# Side-chain choices for a minibinder against FtsJ

The surface this binder covers on the cell division protein FtsJ is a short helix and the strand leading into it. Exposed hydrophobic side chains form the middle of the patch, with glutamates at one end of the helix and a glutamine and a serine at the other. The binder is a 66-residue miniprotein with three helices.

Target sequence: MIHLYLDDFRHCPEGFMLARTAEECIVLLQSGEIGMLSLDYDLGWNEPTGYEVASWIADSGRFPREIYLHTSSEAGRQQMYKRLSDALPTGVTLHGGPLTDEALKKALETGGDSSTASIANSEAAAGEG

Starting binder: SARRAKIERIAERLRLLVEGFARASGLSEEEVVRRFAEAIAETGLSPERQEGMREEKRRSEARRRQ

Computed backbone of the complex, before any changes:
């Protein structure tokens, strides 16, 4: 089970793959089944926001099983939440806030080999030998 | 050279994504590359998606200005 963390700067939690841009996240969402997805809104200057990912999910119908929103932008959070909520299929859980301790624990238990990733600040999904 | 360093960073980023996805999914790296290539092609061939990305960027910029 693959878990995704979309953020242009923050440390990626253990058990998650890191996507730095909306495009990277959309490629990953199309490439396999995604369990948990945690979205930030602001992804850097001149980059599409996390709303582009939310909109893509809603338009394509390719939902992960659970969605979290870890942005500090209240307006961004509300926009993403509304977009996803309006299209939310049965069996998909949408959370209005960031990953909980329970979700982080679940990701470690279900997150495949990416859970062995480095906790060091990395430009890619956290990884270490 | 700054340009070479940028290209190397992008290449390293892509390699890490392929390796990470392969490990997490149990797929070979070759299969992951194939899936990434198909996803990129599908996204690039969807005009509605490309327009959505442009519209969100416009909206975000308008909100920040006023």
């Amino acid at each position: 089970m693959i878990h995704l963390y979309l953020d242009d700067f923050r440390h990626c939690p253990e058990g998650f793959m890191l996507a730095r841009t909306a495009e990277e996240c959309i490629v990953l969402l199309q490439s396999g089944e995604i369990g948990m997805l945690s979205l930030d809104y602001d992804l850097g200057w001149n980059e599409p926001t996390g709303y582009e990912v939310a909109s893509w999910i809603a338009d394509s119908g390719r939902f992960p099983r659970e969605i979290y929103l870890h942005t500090s932008s209240e307006a961004g959070r509300q926009q993403m939440y509304k977009r996803l909520s309006d299209a939310l299929p049965t069996g998909v859980t949408l959370h209005g806030g960031p990953l909980t301790d329970e979700a982080l624990k679940k990701a470690l238990e279900t997150g495949g080999d990416s859970s062995t990733a480095s906790i060091a600040n990395s430009e890619a999904a956290a990884g270490e030998g | 050279s700054a340009r070479r360093a940028k290209i190397e960073r992008i290449a390293e980023r892509l390699r890490l994504l392929v390796e990470g996805f392969a490990r997490a999914s149990g797929l070979s790296e070759e299969e992951v590359v194939r899936r990434f290539a198909e996803a990129i092609a599908e996204t690039g061939l969807s005009p509605e998606r490309q327009e959505g990305m442009r519209e969100e960027k416009r909206r975000s910029e308008a909100r920040r200005r006023q």

The structures and binding effects here may be plausible, but all are computed, not measured.

At the start, binder helix 1 puts Arg13 against target Glu24, and Leu17 and Phe21 around target Met17. Helix 2 lays Phe36 and Ala39 over target Val27 and its neighbours. Each variant is compared with the parent, meaning the best design up to that point.

## The binder's tail and the surface around target Glu23 and Val27

The first change is R63L, near the end of helix 3, where the arginine has no lasting contact with the target. Under R63L, the interface is predicted to become stronger, and this variant becomes the parent. Leu63 does not reach the target either, but the binder settles into a different pose. Its Ile40 now rests on target Val27, while Leu45 lies against target Glu23 and Arg49 forms a salt bridge with that glutamate. The benefit is presumably indirect, and the contacts do not show why the pose moves.

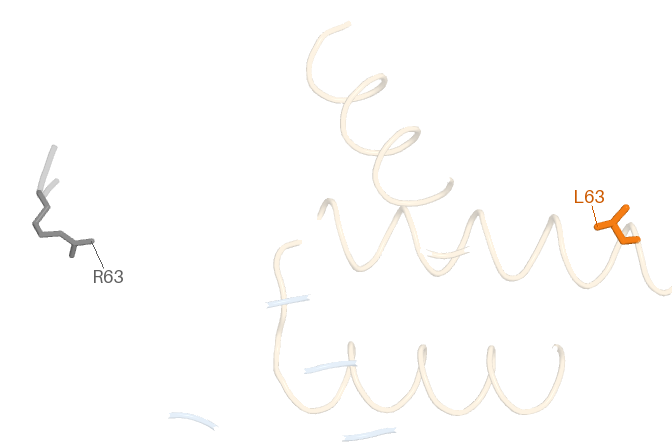
R63L with the old binder laid onto the new pose, old side chain gray and new orange; target residues, blue in close-ups, are too distant to draw here. Dashes in these pictures mark polar contacts in a single prediction; the text follows the consensus of the predictions, so the two can differ.

L16H/S46Y alters binder Leu16, which grazes target Glu123, and loop residue Ser46, which grazes target Glu23. In the model it looks like a worse binder than the parent and is dropped. Neither new side chain holds a contact, and binder Arg49 loses its salt bridge. A bulky tyrosine may unsettle the loop leading into helix 3, although the histidine could also be responsible.

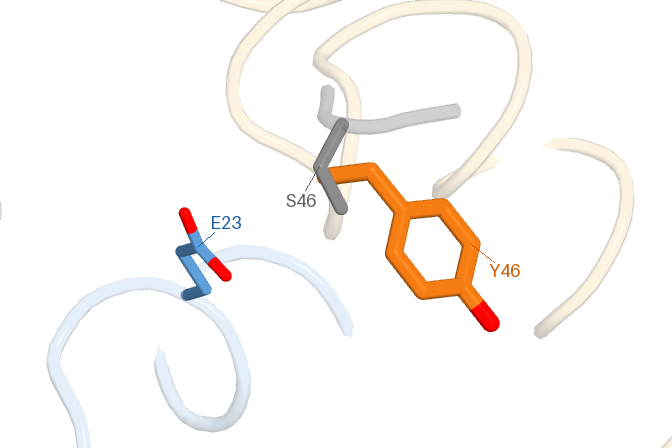
S46Y beside target Glu23.

I40V removes one carbon from the helix 2 isoleucine that sits on target Val27. The prediction is a far poorer binder, so the parent stays. Val40 only just reaches Val27, and the bridge from binder Arg49 to target Glu23 disappears again. In this parent, the longer side chain may help seat the binder so that the charged pair can form.

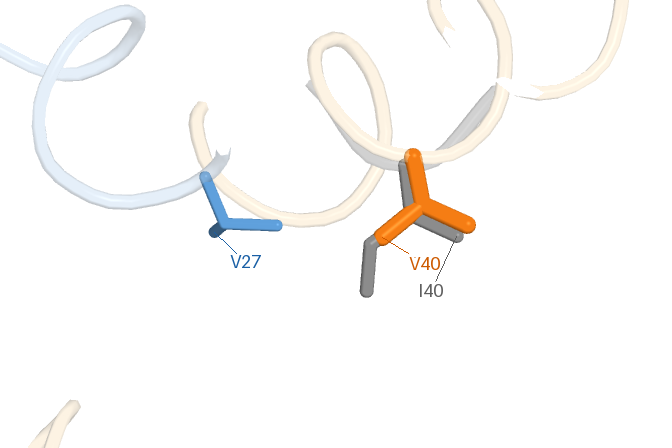
I40V next to target Val27.

R49F replaces the helix 3 arginine that pairs with target Glu23. The computed interface becomes far stronger, and the change is carried forward. Phe49 lies across target Glu23, Glu24 and Val27. On helix 2, Glu42 gains a hydrogen bond to target Gln30 and Thr43 meets target Ile26 and Trp56, while Ala39 leaves Val27.

Glutamates have nonpolar stems, so a ring can rest on an acidic patch. The gain could come from that packing, from removing the arginine, or from the new seating of helix 2.

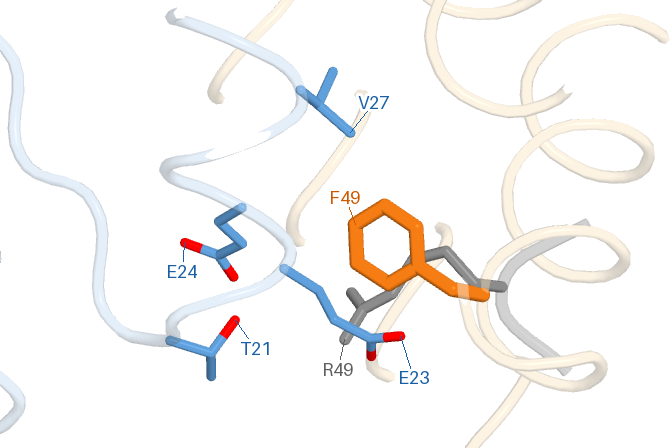
R49F among target Thr21, Glu23, Glu24 and Val27.

## Helix 2 and target Trp56

I40V/T43N changes binder Ile40, still on target Val27, together with Thr43, which leans on target Ile26 and Trp56. This variant looks like a better binder in the prediction and becomes the parent. Asn43 keeps the threonine's packing and adds hydrogen bonds to target Gln30 and Trp56, while Val40 only brushes Val27.

An amide can both donate and accept hydrogen bonds, which plausibly suits this polar edge, but the pair does not isolate its contribution. Notice that I40V, so costly on its own earlier, is now part of an improvement. Its effect may depend on what occupies binder positions 43 and 49.

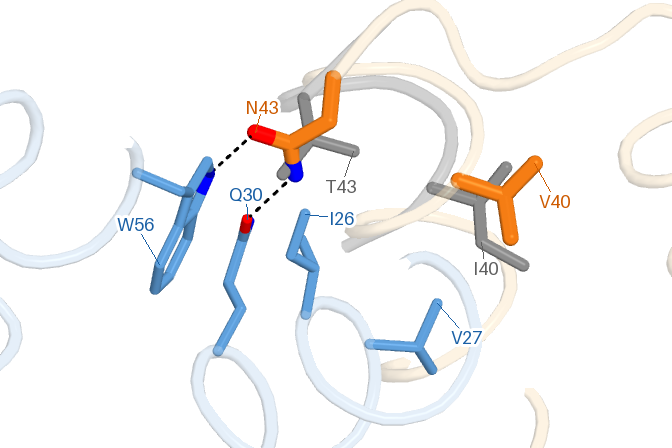
T43N and I40V with target Ile26, Val27, Gln30 and Trp56.

## Helix 1 near target Ile2 and Met17

R23K/A24F changes binder Arg23, in glancing contact with target Asp113, and Ala24, which sits on target Ile2. The predicted result is on par with the parent, and neither change is kept. Lys23 rests on target Thr116. Phe24 retains Ile2 and spreads over target Gly15, Met17, Gly111, Gly112, Asp113, Thr116 and Ala117. Much of that added surface belongs to a stretch rich in small residues, which may be too mobile to reward packing.

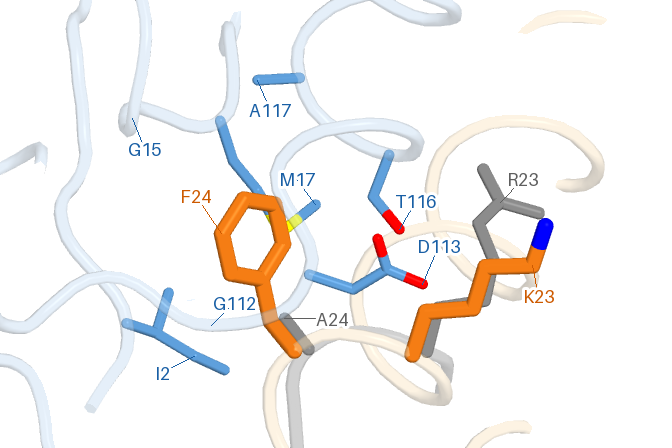
A24F and R23K with target Ile2, Gly15, Met17, Gly112, Asp113, Thr116 and Ala117.

R23K alone keeps the positive charge on the side chain that skims target Asp113. The modelled interface becomes neither stronger nor weaker. Lys23 now just reaches target Ser115. Since the lysine is neutral by itself, it probably was not hiding a benefit from Phe24 in the previous variant.

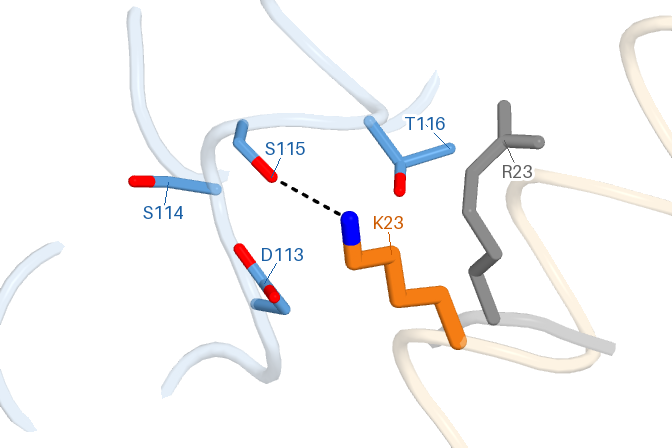
R23K near target Asp113, Ser114, Ser115 and Thr116.

F21I/N43H involves both of the first two helices. Binder Phe21 nestles among target Ile2, Met17, Leu28 and Ser31, and Asn43 hydrogen bonds to target Gln30 and Trp56. The variant is predicted to bind far worse than the parent and is set aside.

Ile21 keeps the hydrophobic partners but loses Ser31, and His43 makes no stable contact. Binder Arg35 also stops packing against Ser31, and Glu42 loses its bond to Gln30. Helix 2 seems to loosen, perhaps because histidine fits poorly, though either change could contribute.

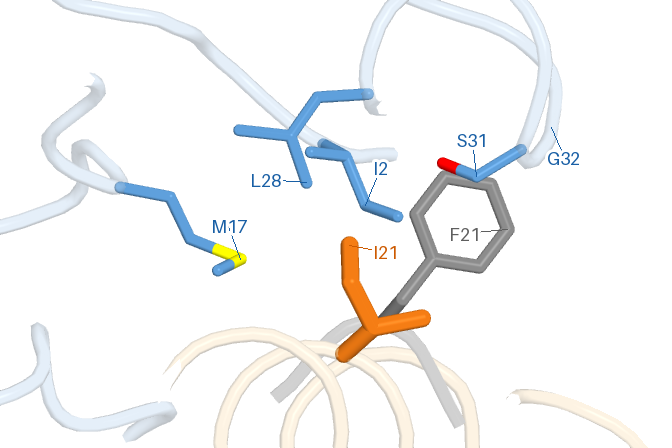
F21I among target Ile2, Met17, Leu28, Ser31 and Gly32.

## Around the rim of the patch

In R35S/L45H, the outgoing arginine lies against target Ser31 and bonds to its backbone, and the outgoing leucine covers target Glu23. Predicted binding is level with the parent, which is retained. Ser35 makes its own hydrogen bond to Ser31. His45 bonds to the backbone of target Glu23 and contacts Glu23, Ile26 and Val27. Each replacement appears to offer a fair substitute for what it removes.

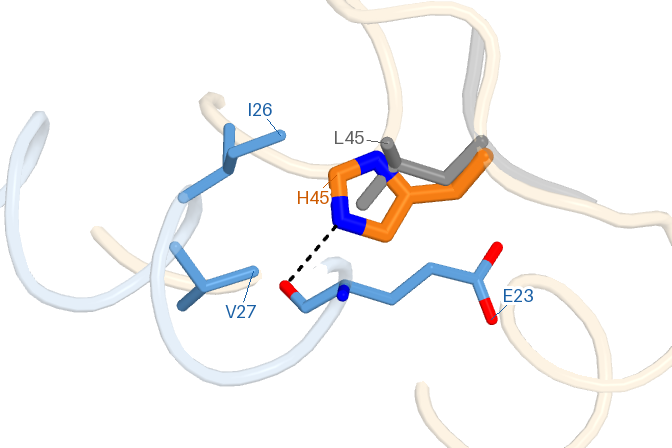
L45H against target Glu23, Ile26 and Val27.

R23Y puts an aromatic ring in place of the binder arginine that brushes target Asp113. Under this change, the interface is expected to be about as strong as before. Tyr23 makes only a passing contact with target Thr116, and binder Leu17 slips off target Leu28. Position 23 seems too peripheral for its chemistry to matter much.

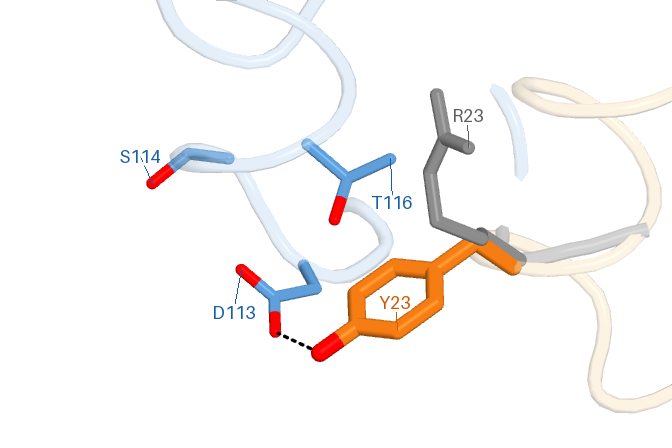
R23Y near target Asp113, Ser114 and Thr116.

R13E reverses a charge. Binder Arg13 forms a salt bridge with target Glu24, bonds to the backbone of Leu18 and lies along Arg20. In the model, the variant looks like neither a better nor a worse binder, and it is not kept. Glu13 gives up those interactions and sits near the like-charged Glu24. The contacts do not explain this tolerance, although exposed polar pairs often contribute little because water competes for both partners.

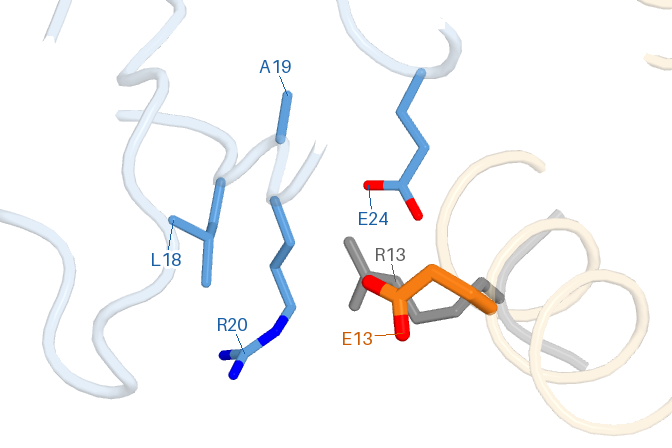
R13E with target Leu18, Ala19, Arg20 and Glu24.

## The loop and the start of helix 3

L45E/S46K changes the binder loop at target Glu23, where Leu45 provides packing and Ser46 now hydrogen bonds through both backbone and side chain. This is likely a far poorer binder by the prediction, and the parent stands.

Neither new residue holds on to the target, and the pose moves. Binder Ser25 reaches target Ile2, and Phe49 reaches target Ile26 and Trp56. However, binder Arg13 and Leu17 lose their packing on target Glu24 and Leu28 respectively, and Glu42 loses its bond to target Gln30. Repulsion between Glu45 and Glu23 is one plausible cause, and loss of the serine's hydrogen bonds is another.

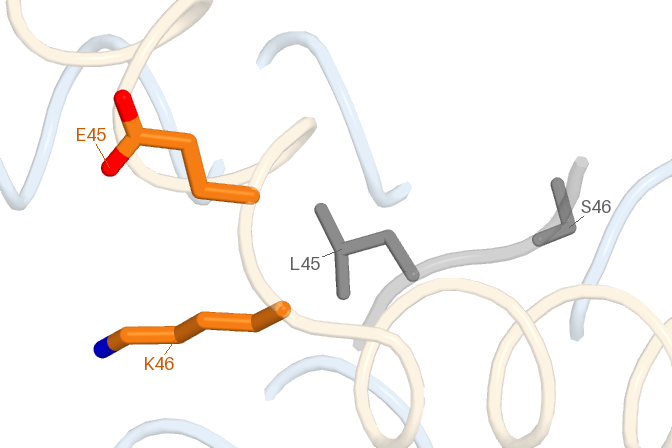
L45E and S46K with the old binder laid onto the new pose and no target residue near enough to draw.

P47E replaces a proline at the start of helix 3 that has no regular target partner. The computed interface neither strengthens nor weakens. Glu47 also stays clear of the target, which probably accounts for the result. Binder Arg13 picks up a salt bridge with target Glu123, to no evident benefit.

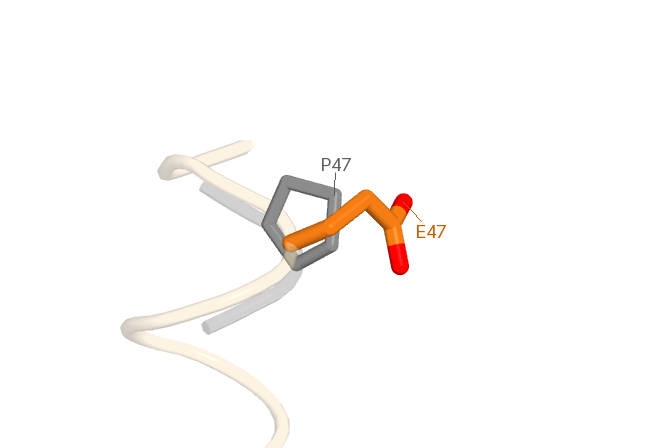
P47E, with no target residue close enough to appear.

F49E puts an acid in place of the binder ring spanning target Glu23, Glu24 and Val27. The variant is predicted to bind about as well as the parent, so Phe49 stays. Glu49 keeps contact only with Glu23, despite their like charges.

This tempers the packing explanation for R49F. If glutamate can stand in for phenylalanine, the earlier gain may owe more to removing arginine than to adding a ring. Alternatively, the intervening changes on helix 2 may have made position 49 less important.

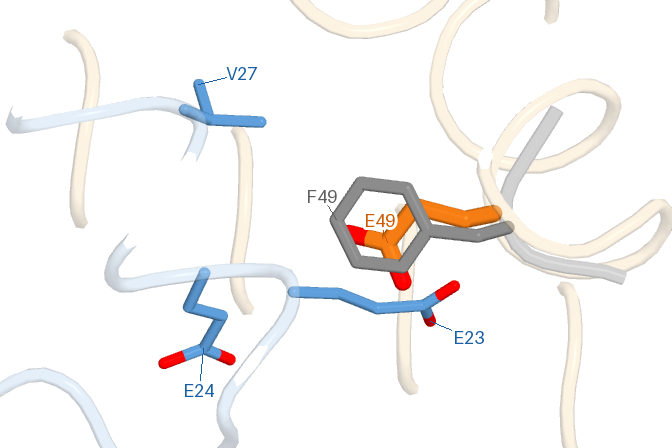
F49E beside target Glu23, Glu24 and Val27.

## Along helices 1 and 2

K6R/A37S changes binder residues that have no persistent contact with the target. It comes out on par with the parent in predicted binding. Arg6 just grazes target Glu47 and Ser37 stays out of contact, as fits mild substitutions outside the interface.

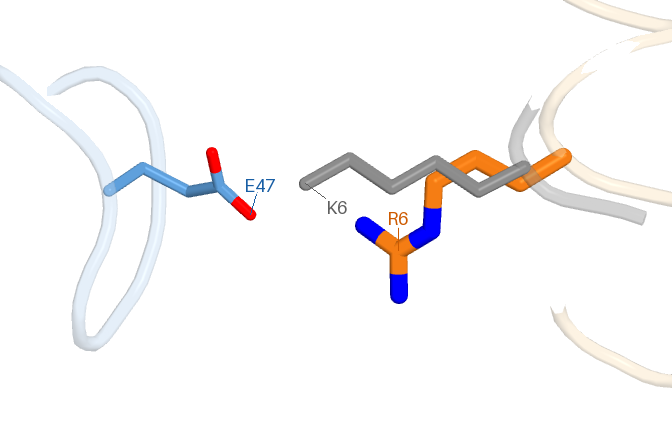
K6R near target Glu47.

F21M/R23S replaces the binder ring lodged among target Ile2, Met17, Leu28 and Ser31, along with the arginine skimming target Asp113. The modelled interface is no stronger and no weaker. Met21 keeps all of the ring's partners and adds target Gly32, while Ser23 makes no steady contact. Long, flexible methionine can apparently fill this site much as phenylalanine does, including the reach to Ser31 that isoleucine lacks.

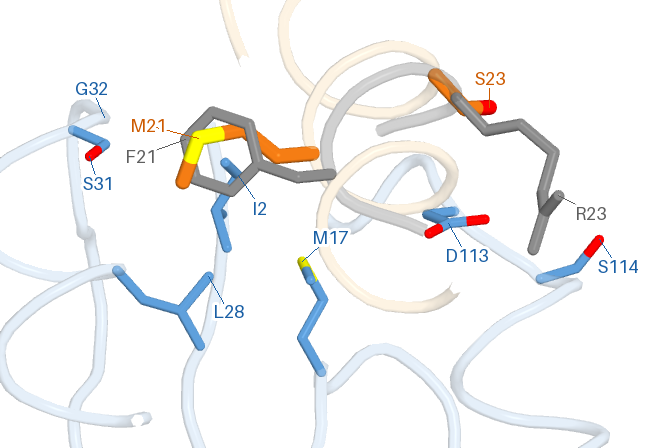
F21M and R23S with target Ile2, Met17, Leu28, Ser31, Gly32, Asp113 and Ser114.

E42D shortens the binder acid that hydrogen bonds to target Gln30. The variant looks equivalent to the parent in the prediction and is not adopted. Asp42 still makes the bond, suggesting that this contact has room for either length.

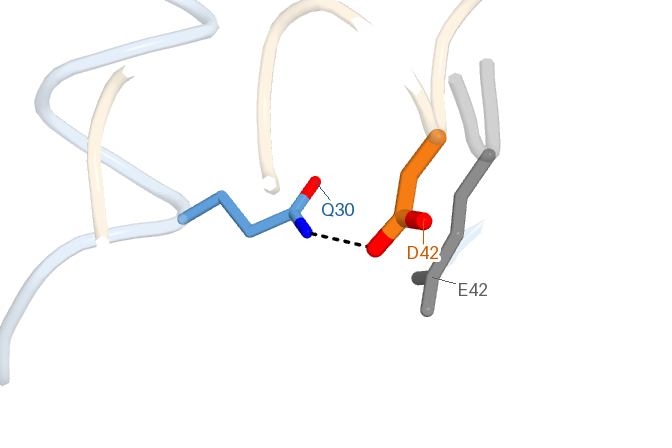
E42D beside target Gln30.

E42K/N43T changes both binder residues that bond to target Gln30, of which Asn43 also bonds to Trp56 and rests on Ile26. Predicted binding is again on par with the parent. Lys42 hardly reaches Gln30, and Thr43 lies against Ile26 and Trp56 without hydrogen bonds. Unless the changes offset each other, those bonds are dispensable here, so they are an uncertain explanation for the gain from I40V/T43N.

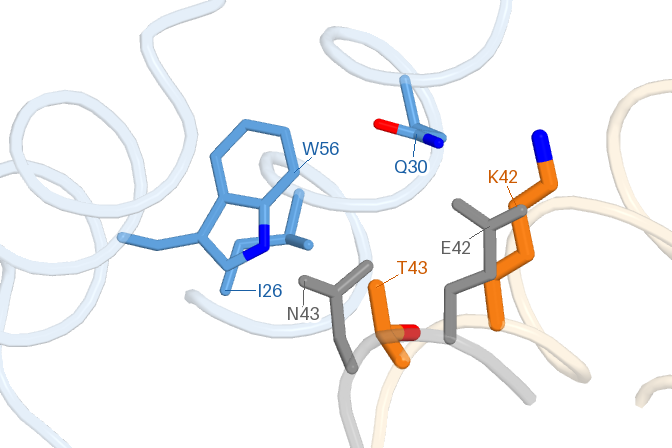
N43T and E42K with target Ile26, Gln30 and Trp56.

## The whole interface

The best design overall is R63L/R49F/I40V/T43N. It is predicted to bind far better than the starting design, and its interface is modelled with confidence.

Final binder: SARRAKIERIAERLRLLVEGFARASGLSEEEVVRRFAEAVAENGLSPEFQEGMREEKRRSEALRRQ

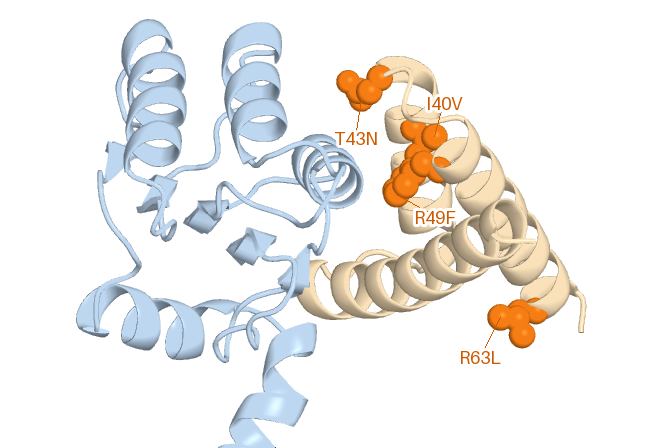
The final complex, with the target pale blue, the binder pale orange and the side chains that differ from the start as orange spheres.

The predictions favor a binder that covers target Ile2, Met17, Val27 and Leu28 with hydrophobic side chains. Binder Leu17, Phe21, Phe36 and Ala39 supply much of that cover. Of these, only position 21 is varied, and phenylalanine or methionine serves there. At the Ile26 and Trp56 edge of the target, the favored designs keep binder position 43 in contact through a compact asparagine or threonine.

Near target Glu23, the predictions favor an engaged binder loop, with leucine or histidine at 45 and serine at 46. Phenylalanine is strongly preferred to arginine at 49, although glutamate is tolerated in the final background. Leucine at 63 helps without touching the target.

The changes to avoid are L45E/S46K, F21I/N43H and, less severely, L16H/S46Y, all of which strip contacts from the loop or helix 2. Shortening Ile40 is also costly with Arg49 and Thr43 in place. The substitutions tried at binder positions 6, 13, 23, 24, 35, 37, 42 and 47 make little predicted difference, so extra contacts around the rim are not, by themselves, a reason to expect tighter binding.